# A nanobody against a bacterial glutamine amidotransferase

An N-terminal methionine marks the binding site on this target, a bacterial glutamine amidotransferase or one domain of it. It leads into a β-strand with backbone groups available for pairing, beside a helix rich in nonpolar side chains.

Target sequence: MVIGICLGSQLIGEALGAAVCQSPEKEIGHYPITLTEAGLRHPFIDHFGSPLTVGHWHNDMPGLTDQATVLAESEGCPRQIVQYGNFIYGFQCHMEFTVEAVEGLIQHSQQELADAQRKRFIRSVAEMRTWNYQEMNRKLWQFLDRLVENHQQ

Starting nanobody: QVQLVESGGGLVQAGGSLRLSCAASGYTDDNYFIGWFRQAPGKEREGVAAMLVIYDETLYADSVKGRFTISRDKGKNTVYLQMDSLKPEDTATYYCAAASGIIVTADDFQWGQGTQVTVSS

Backbone model:
């Protein structure tokens, strides 16, 4: 199985002929995603609940192919989780973020954070450093377990 | 160290066929995602077809569906792109790119050097 995260999800879409698009809003930090109708009925995704607060760090979003199904969206981005195939998913959101990963992004992205202060979906550095990433991570692991347990049918 | 080497490009008449190969050395198992991309002069790179190798799961760009087929040789780490009913618009440099692991980012992708396909009218 493969799950593209952020730029990886965009590249998976590109490999299938769907160009990367600019997201309607930039999102940095933890903000909710909601499941679409398809996401609510999806046996590997429905345990996420709707809404689920997840990590973000993006300005773009993955392209859609005719066969792609959008499973989740946020107020700032309509393409947060896309299914391209039975075992091929693109996550624009970062459900894999840890405190360490986010700290690295903060330290290497100070100019980006300064430029983004006026935007709607930007968490403060203090908020990002104190948020609990574990529930989000567990939901990602449960998705991976379900996907691995269910072969291509 | 992972390396990707494309081969099989060439000159072909419209309506003809070519078969491209991507030799993917350095992968220890079939657990990788591989895609074919193409770029014509003065145009942006675009994806063509992709495969999740361990499951033989294949996906195609709409512009090539029904004409192109991605496949692999089990036992060789080689992925093929069979291109049938070729059109002048398919003229481009063709690249393969691959990433291993369940969760991948763009930095995890390795790229080949490319092979030229030219379709004459």
């Amino acid at each position: 199985m493969v799950i593209g995260i952020c730029l990886g999800s965009q590249l998976i879409g590109e490999a299938l002929g769907a160009a990367v698009c600019q997201s309607p809003e930039k999102e940095i930090g933890h903000y909710p995603i909601t499941l679409t109708e398809a996401g609510l009925r999806h046996p590997f995704i429905d345990h996420f609940g709707s809404p689920l607060t997840v990590g973000h760090w993006h300005n773009d979003m993955p392209g859609l192919t005719d066969q792609a199904t959008v499973l989740a969206e946020s107020e700032g981005c309509p393409r947060q989780i896309v299914q391209y195939g039975n075992f091929i998913y693109g996550f624009q959101c970062h459900m894999e973020f840890t405190v360490e990963a986010v700290e690295g992004l903060i330290q290497h992205s100070q100019q980006e954070l300064a430029d983004a202060q006026r935007k709607r979906f930007i968490r403060s550095v203090a908020e990002m450093r104190t948020w609990n990433y574990q529930e989000m991570n567990r939901k990602l692991w449960q998705f991976l377990d379900r996907l691995v347990e269910n072969h291509q049918q | 160290q992972v390396q990707l080497v494309e081969s099989g490009g060439g000159l072909v008449q419209a309506g003809g066929s070519l078969r491209l190969s991507c030799a993917a050395s350095g992968y220890t198992d079939d657990n990788y995602f591989i895609g074919w991309f193409r770029q014509a002069p003065g145009k942006e790179r675009e994806g063509v077809a992709a495969m999740l190798v361990i499951y033989d799961e294949t996906l195609y760009a709409d512009s090539v569906k029904g004409r192109f087929t991605i496949s692999r040789d089990k036992g060789k780490n080689t992925v093929y792109l069979q291109m049938d009913s070729l059109k002048p618009e398919d003229t481009a440099t063709y690249y393969c790119a691959a990433a291993s692991g369940i969760i991948v980012t763009a930095d995890d992708f390795q790229w080949g050097q490319g092979t030229q396909v030219t379709v004459s009218s």

All structures and binding outcomes described here come from computational prediction, not measurement. Residues are numbered sequentially along each chain, without an antibody numbering scheme.

In the starting model, the binder's CDR3 pairs with the target strand at Ile3 and Ile5. CDR2 covers target Met1, Val2, Leu16 and the stretch from Tyr84 to Ile88, while the framework meets the target helix at Leu11, Glu14 and Ala15. Each round makes substitutions in the template, the best design so far, which is initially the starting nanobody.

Round 1. The substitutions are Leu52Tyr + Leu59Phe + Thr105Tyr; relative to the template, predicted binding improves. In CDR2, Tyr52 gives up target Ile88 but adds a hydrogen bond to the backbone of target Met1. Phe59 stays against target Leu16 and Ile88, exchanging Tyr84 for Gly85. In CDR3, where threonine only grazes the target, Tyr105 lies against Ile5 and hydrogen-bonds to Glu96. A ring tipped with a hydroxyl plausibly suits this mixed surface, although no single substitution can take the credit. All three enter the template.

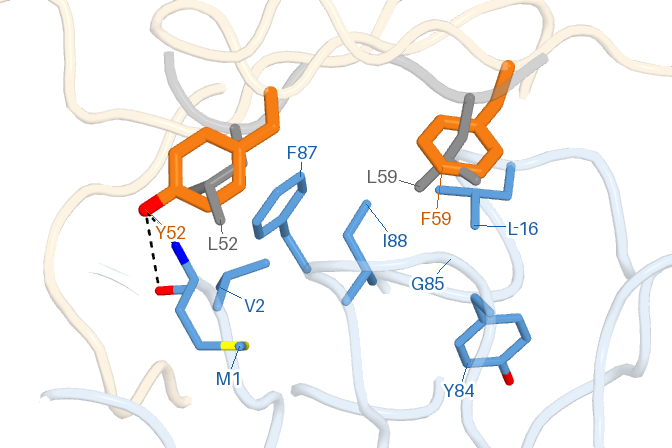
Leu52Tyr + Leu59Phe, with old side chains in gray, new ones in orange and target residues, including Met1, Leu16 and Ile88, in blue. In every panel, a dashed line is a polar contact in that particular model; the discussion ignores those that don't recur across predictions.

Round 2. After Tyr52Met + Tyr55Ile + Phe59Ser, the binder is predicted to hold the target far more loosely than the template does. Met52 lacks the hydrogen bond to target Met1. Ile55 loses target His151 and scarcely reaches Phe87, and Ser59 retains only target Leu16. Stripping these rings from CDR2 probably costs both buried surface and polar contacts.

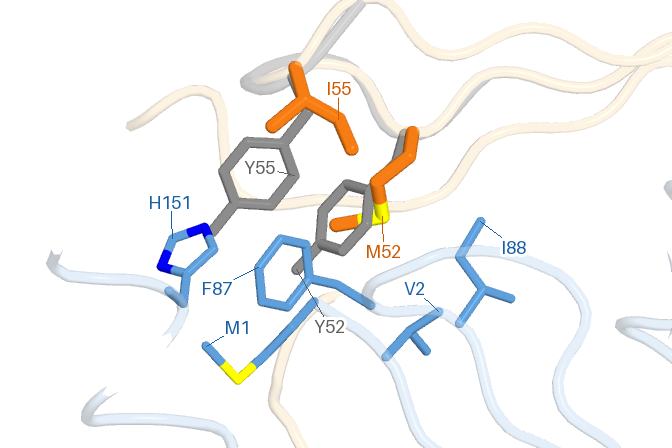
Tyr52Met + Tyr55Ile beside target Met1, Val2, Phe87, Ile88 and His151.

Round 3. Ala50Gly + Tyr52Leu is computed to be unfavorable against this target. Binder Ala50 rests its methyl group on Ala15 of the target helix, which glycine only brushes. Leu52 regains target Ile88 but cannot hydrogen-bond to Met1 through its side chain. The missing methyl may leave a small cavity, though the pair does not separate the two effects.

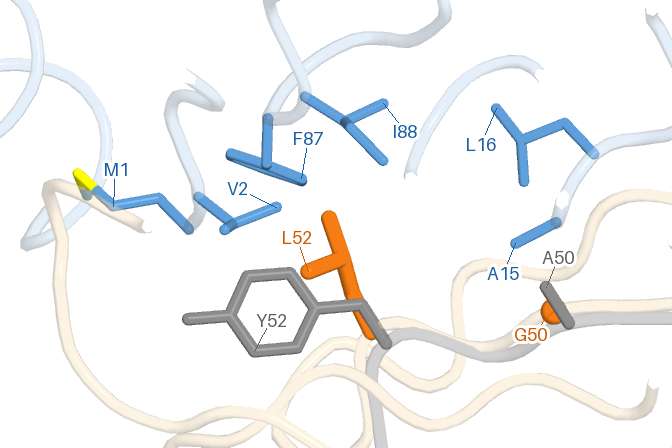
Ala50Gly + Tyr52Leu near target Met1, Ala15, Leu16 and Ile88.

Round 4. Owing to Phe59Asn + Ile103Arg, the modelled complex weakens greatly. No reliable arrangement emerges, so the new contacts are unknown. In the template, Phe59 covers target Leu16 and Ile88, and Ile103 covers target Ile5. An amide and a charged group are likely poor partners for such hydrocarbon surfaces, since both are costly to remove from water.

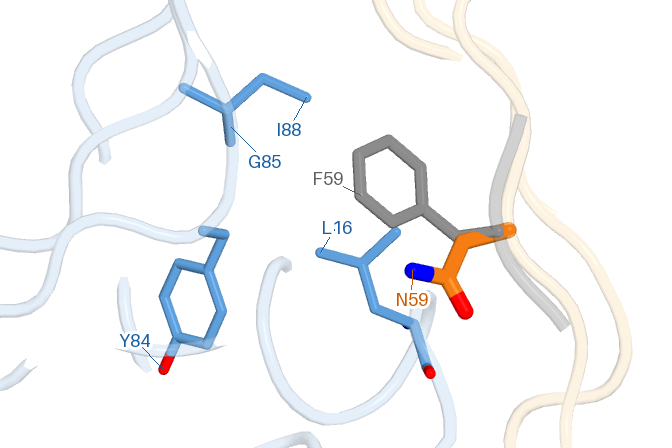
Phe59Asn with target Leu16, Tyr84, Gly85 and Ile88.

Round 5. With Tyr52Leu + Phe59Leu + Tyr105Ser, the predicted complex seems much more loosely bound, and its geometry is uncertain. Binder positions 52 and 59 return to their starting leucines, while serine is probably too short to span target Ile5 and Glu96 as Tyr105 does. The result agrees with round 1 on the collective value of these aromatic residues.

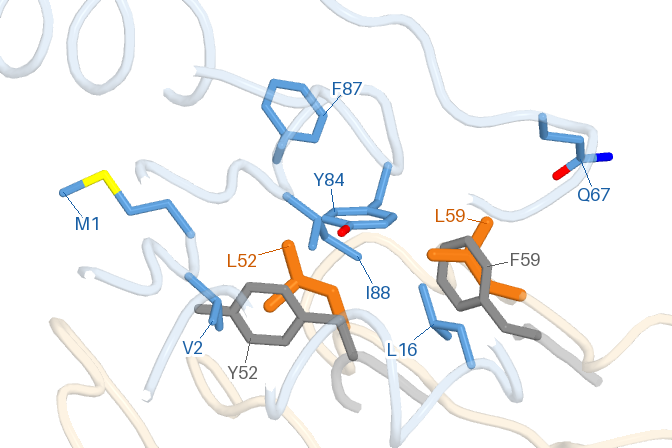
Tyr52Leu + Phe59Leu among target Met1, Leu16, Phe87 and Ile88.

Round 6. Carrying Tyr52Leu + Ile103Met, the binder is expected to bind better than the template. Whereas Ile103 touches only target Ile5, the longer, unbranched Met103 also reaches Glu96 and Leu144, and neighboring binder Ile102 settles against target Ile3. Leu52 loses target Val2 and the hydrogen bond to Met1 but recovers Ile88. The wider reach of methionine is the likelier source of the gain, although it is not tested alone. Both substitutions are carried forward, so the template now has Leu52, Phe59, Met103 and Tyr105.

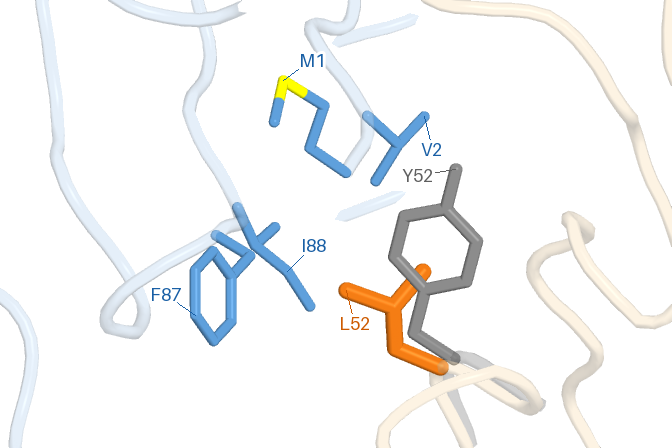
Tyr52Leu beside target Met1, Val2, Phe87 and Ile88.

Round 7. The substitutions are Tyr55Ile + Glu57Leu + Phe59Tyr; relative to the template, predicted binding deteriorates sharply. The binder cannot be placed with confidence. In the template, its Glu57 makes only glancing contact, but its Tyr55 lies on target Phe87 and hydrogen-bonds to His151. Isoleucine cannot supply that bond, and Tyr59 may bring an unwelcome hydroxyl toward target Leu16 and Ile88.

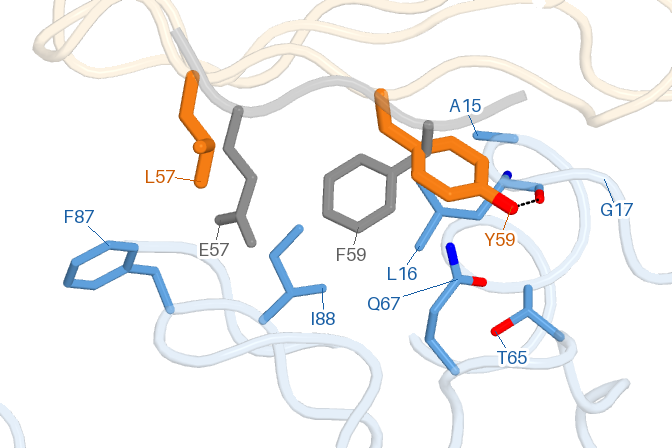
Glu57Leu + Phe59Tyr near target Leu16, Gln67, Phe87 and Ile88.

Round 8. After Ile54Leu + Tyr55Trp + Phe109Trp, the modelled binder grips the target much less firmly than the template does. Leu54 gains only a faint contact with target His151. Trp55 still meets target Phe87 and His151, without the hydrogen bond, and Trp109 finds nothing beyond the existing contact with target Leu11. Elsewhere, binder Phe33 loses target Ile88 and binder Leu52 loses target Phe87, suggesting that the larger rings disturb the surrounding fit.

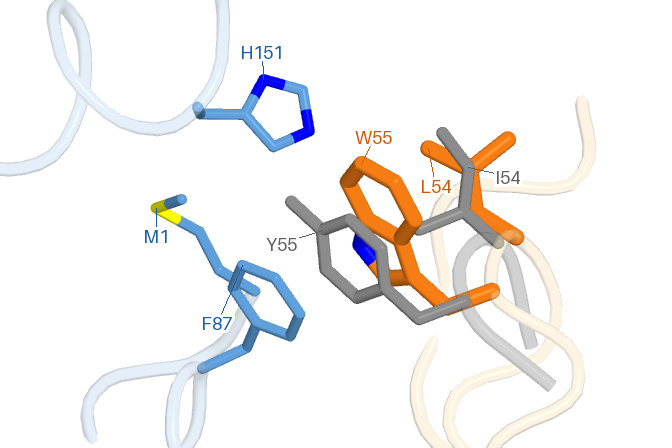
Ile54Leu + Tyr55Trp with target Met1, Phe87 and His151.

Round 9. Ala50Glu + Tyr55Phe + Ala106Val is predicted to be strongly unfavorable, and yields no dependable structure. In the template, binder Ala50 and Ala106 sit against target Ala15 and Leu7, respectively. Glutamate might bury a charge and valine might crowd its neighbor, while Phe55 lacks the hydroxyl that bonds to target His151. Any of these could contribute.

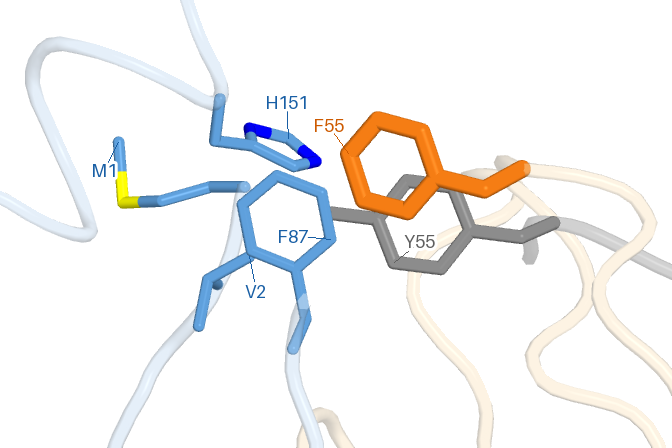
Tyr55Phe beside target Met1, Val2, Phe87 and His151.

Round 10. Owing to Asn31Arg + Phe59Met, the computed complex weakens markedly. In CDR1, Asn31 only skims target Met1, and arginine finds no lasting partner. Met59 keeps target Leu16 but trades Ile88 for Tyr84, and binder Phe33 also loses Ile88. Binder Glu57 gains hydrogen bonds to the target backbone at Asn86 and Phe87, apparently too little to offset the poorer nonpolar packing.

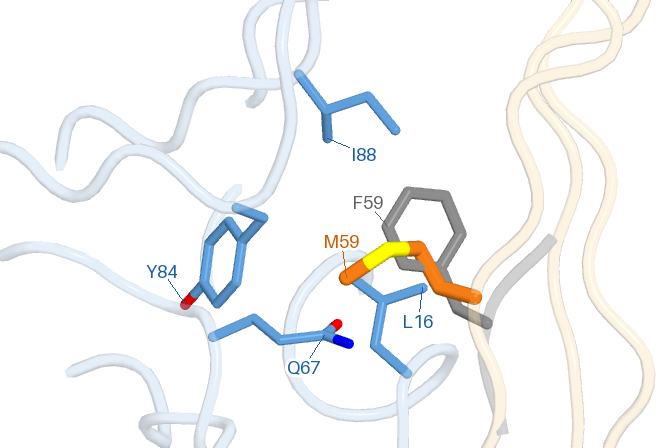
Phe59Met with target Leu16, Gln67, Tyr84 and Ile88.

Round 11. With Phe59Leu + Met103Ile, the complex seems more loosely bound in the prediction. Both substitutions restore starting residues. Leu59 holds target Leu16 but not Ile88, and Ile103 holds target Ile5 but not Glu96 or Leu144. The side chain of binder Ile102 also withdraws from target Ile3. Because both replacements remain hydrophobic, reach and shape appear to matter here.

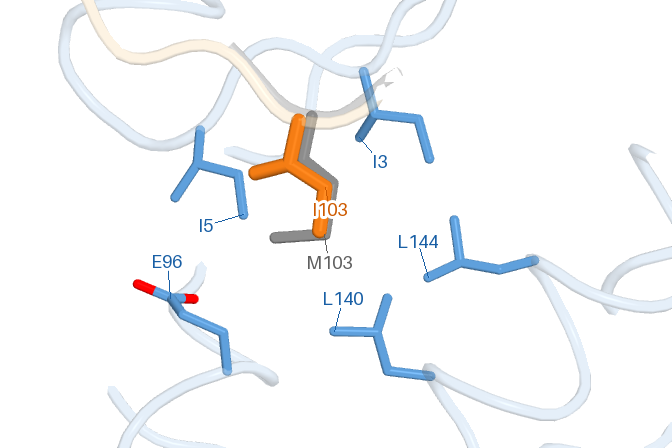
Met103Ile among target Ile3, Ile5, Glu96, Leu140 and Leu144.

Round 12. Carrying Tyr55Phe + Phe59Leu, the binder is predicted to bind far worse than the template. Leu59 again loses target Ile88, this time picking up Tyr84. Phe55 stays against target Phe87 and His151 and adds Met1, but the hydrogen bond to His151 disappears. The decline exceeds that of round 11, which shares Phe59Leu, and so points indirectly to the value of the Tyr55 hydroxyl.

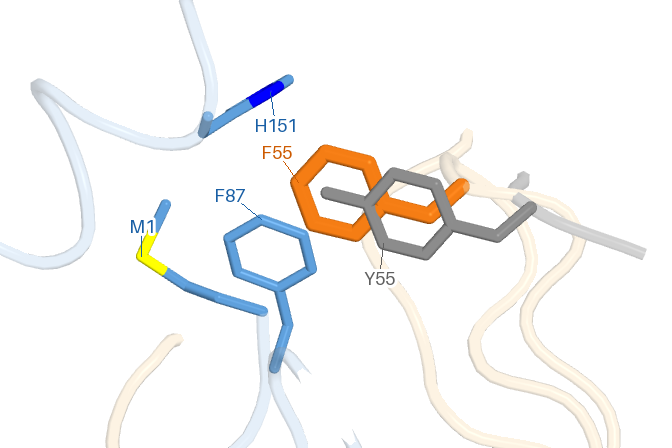
Tyr55Phe near target Met1, Phe87 and His151.

Round 13. The substitutions are Phe59Tyr + Ile102Tyr + Phe109Leu; relative to the template, computed binding falls steeply. Tyr59 preserves the contacts of phenylalanine and adds target Gly85. Tyr102 keeps its backbone bond to target Ile3, but its side chain leaves that residue for Val148. Leu109 still touches target Leu11, yet the binder's framework residues Phe37 and Trp111 no longer do. Phe109 may therefore help organize an aromatic cluster around that leucine.

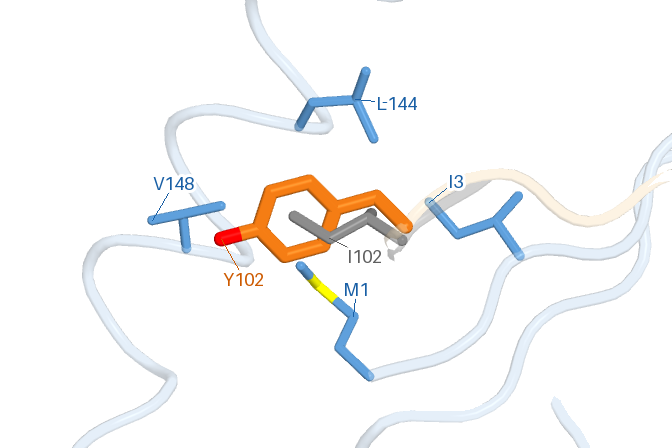
Ile102Tyr with target Met1, Ile3, Leu144 and Val148.

Round 14. After Tyr55Asn + Ile102His + Phe109Ala, the binder is expected to hold on far more weakly than the template does. The model offers no trustworthy placement. The replaced side chains cover separate parts of the target: Phe87 and His151, Met1 and Ile3, and Leu11. Smaller or more polar residues presumably erode all these patches at once.

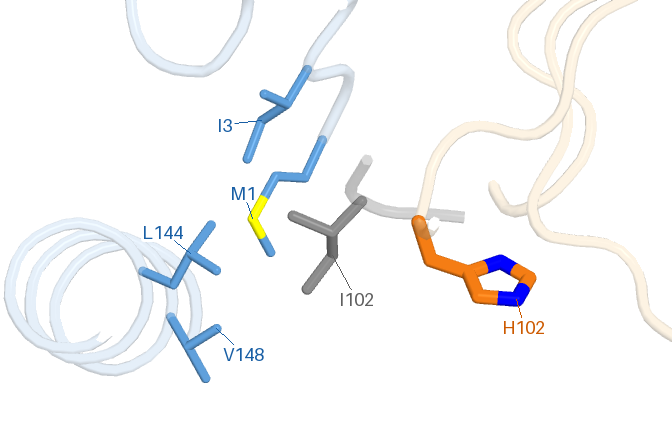
Ile102His beside target Met1, Ile3, Leu144 and Val148.

Round 15. Ala50Met + Gly101Ile is modelled as highly unfavorable, even though each new side chain gains contacts. Met50 extends from target Ala15 to Leu16, and Ile101 presses on target Met1 and Val2, which glycine hardly reaches. However, binder Phe33 loses target Ala15, and binder Ile102 loses both its packing and its backbone hydrogen bond with target Ile3. The added bulk seems to pry open part of the strand pairing.

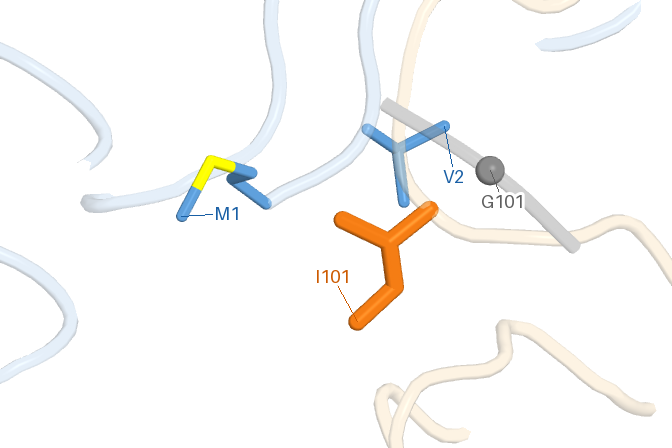
Gly101Ile next to target Met1 and Val2.

Round 16. Owing to Tyr55Ile + Tyr105Thr + Phe109Tyr, the predicted complex weakens severely, leaving no well-defined binding mode. The substitutions remove the tyrosines that hydrogen-bond to target His151 and Glu96, and add a hydroxyl to the ring facing target Leu11. Polarity is thus probably lost where it has a partner and introduced where it has none.

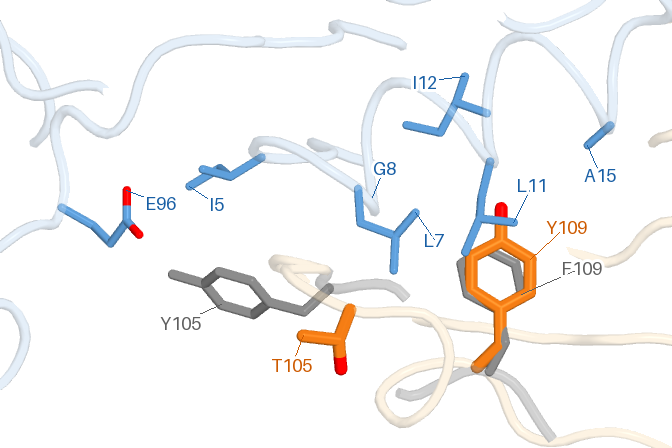
Tyr105Thr + Phe109Tyr near target Ile5, Leu7, Leu11 and Glu96.

Round 17. With Asn31Glu + Phe109Leu, the modelled complex seems far looser. Binder position 31 remains peripheral, exchanging a marginal contact with target Met1 for one with His151. Leu109 keeps target Leu11, but binder Phe37 and Trp111 lose it, just as in round 13. The recurrence supports a structural role for the Phe109 ring, although an effect of the new charge cannot be excluded.

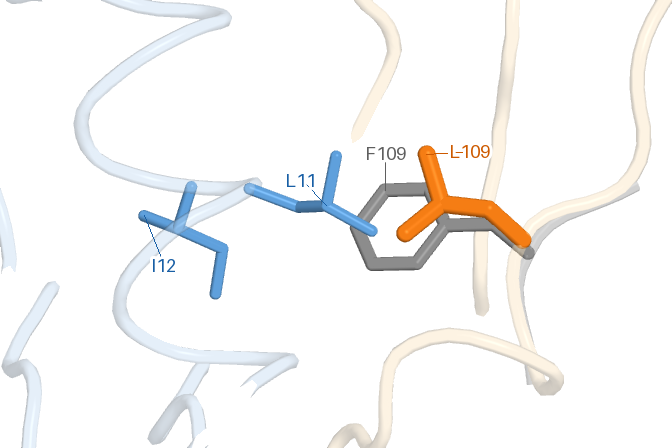
Phe109Leu beside target Leu11 and Ile12.

Round 18. Carrying Gly101Ala + Ile102Arg, the binder is computed to bind much worse than the template. Ala101 touches target Met1, and Arg102 makes backbone hydrogen bonds with target Met1 and Ile3, but the side-chain packing of Ile102 on those residues is gone. Backbone pairing appears insufficient without a well-fitted nonpolar side chain alongside it.

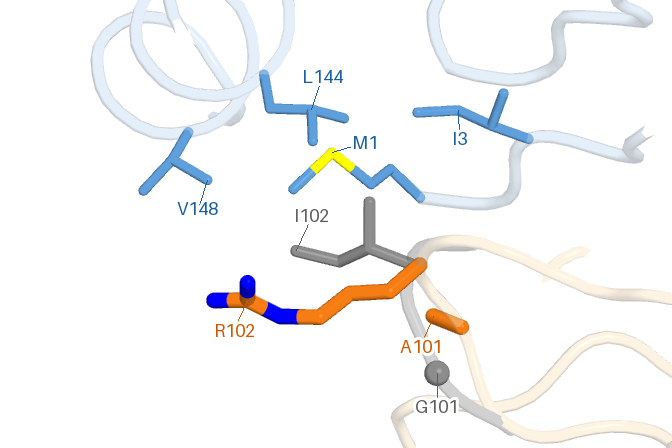
Gly101Ala + Ile102Arg with target Met1, Ile3, Leu144 and Val148.

The best design overall is the template from round 6, which differs from the start by Leu59Phe + Ile103Met + Thr105Tyr. It is predicted to bind far better than the starting nanobody, and its interface is modelled with confidence.

Final nanobody: QVQLVESGGGLVQAGGSLRLSCAASGYTDDNYFIGWFRQAPGKEREGVAAMLVIYDETFYADSVKGRFTISRDKGKNTVYLQMDSLKPEDTATYYCAAASGIMVYADDFQWGQGTQVTVSS

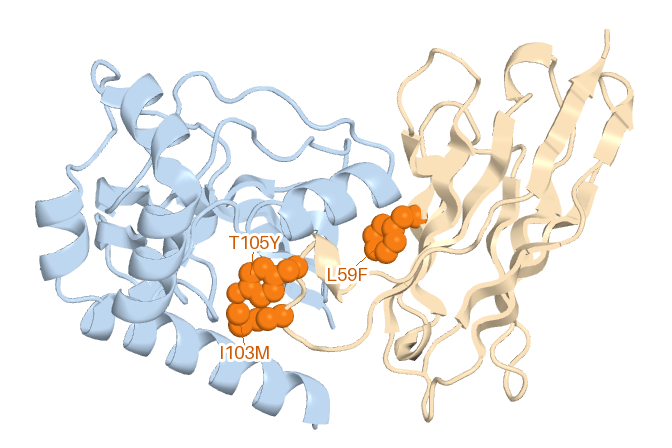
The whole final complex, with the target in pale blue, the binder in pale orange and the side chains that differ from the start as orange spheres.

The predictions favor a binder whose CDR3 pairs with the target strand at Ile3 and Ile5, through the backbone of Ile102 and Val104, and surrounds that pairing with fitted side chains. These are isoleucine at 102, a long, flexible methionine at 103 reaching target Leu144, and a tyrosine at 105 that covers target Ile5 and bonds to Glu96. In CDR2 they favor tyrosine at 55 for target Phe87 and His151, and phenylalanine at 59 for target Leu16 and Ile88, while position 52 appears to accept leucine or tyrosine. Along the target helix, they favor keeping binder Phe37, Phe109 and Trp111 around Leu11, with binder Phe33 and a small Ala50 against Ala15.

The predictions disfavor added bulk at binder positions 50 and 101, charged or small polar residues on the nonpolar patches, loss of the Tyr55 hydroxyl, and replacement of the phenylalanines at 59 and 109. Each preference is inferred from substitutions made in combination. Together they suggest that a new contact helps most when the strand pairing and the neighboring nonpolar packing stay in place.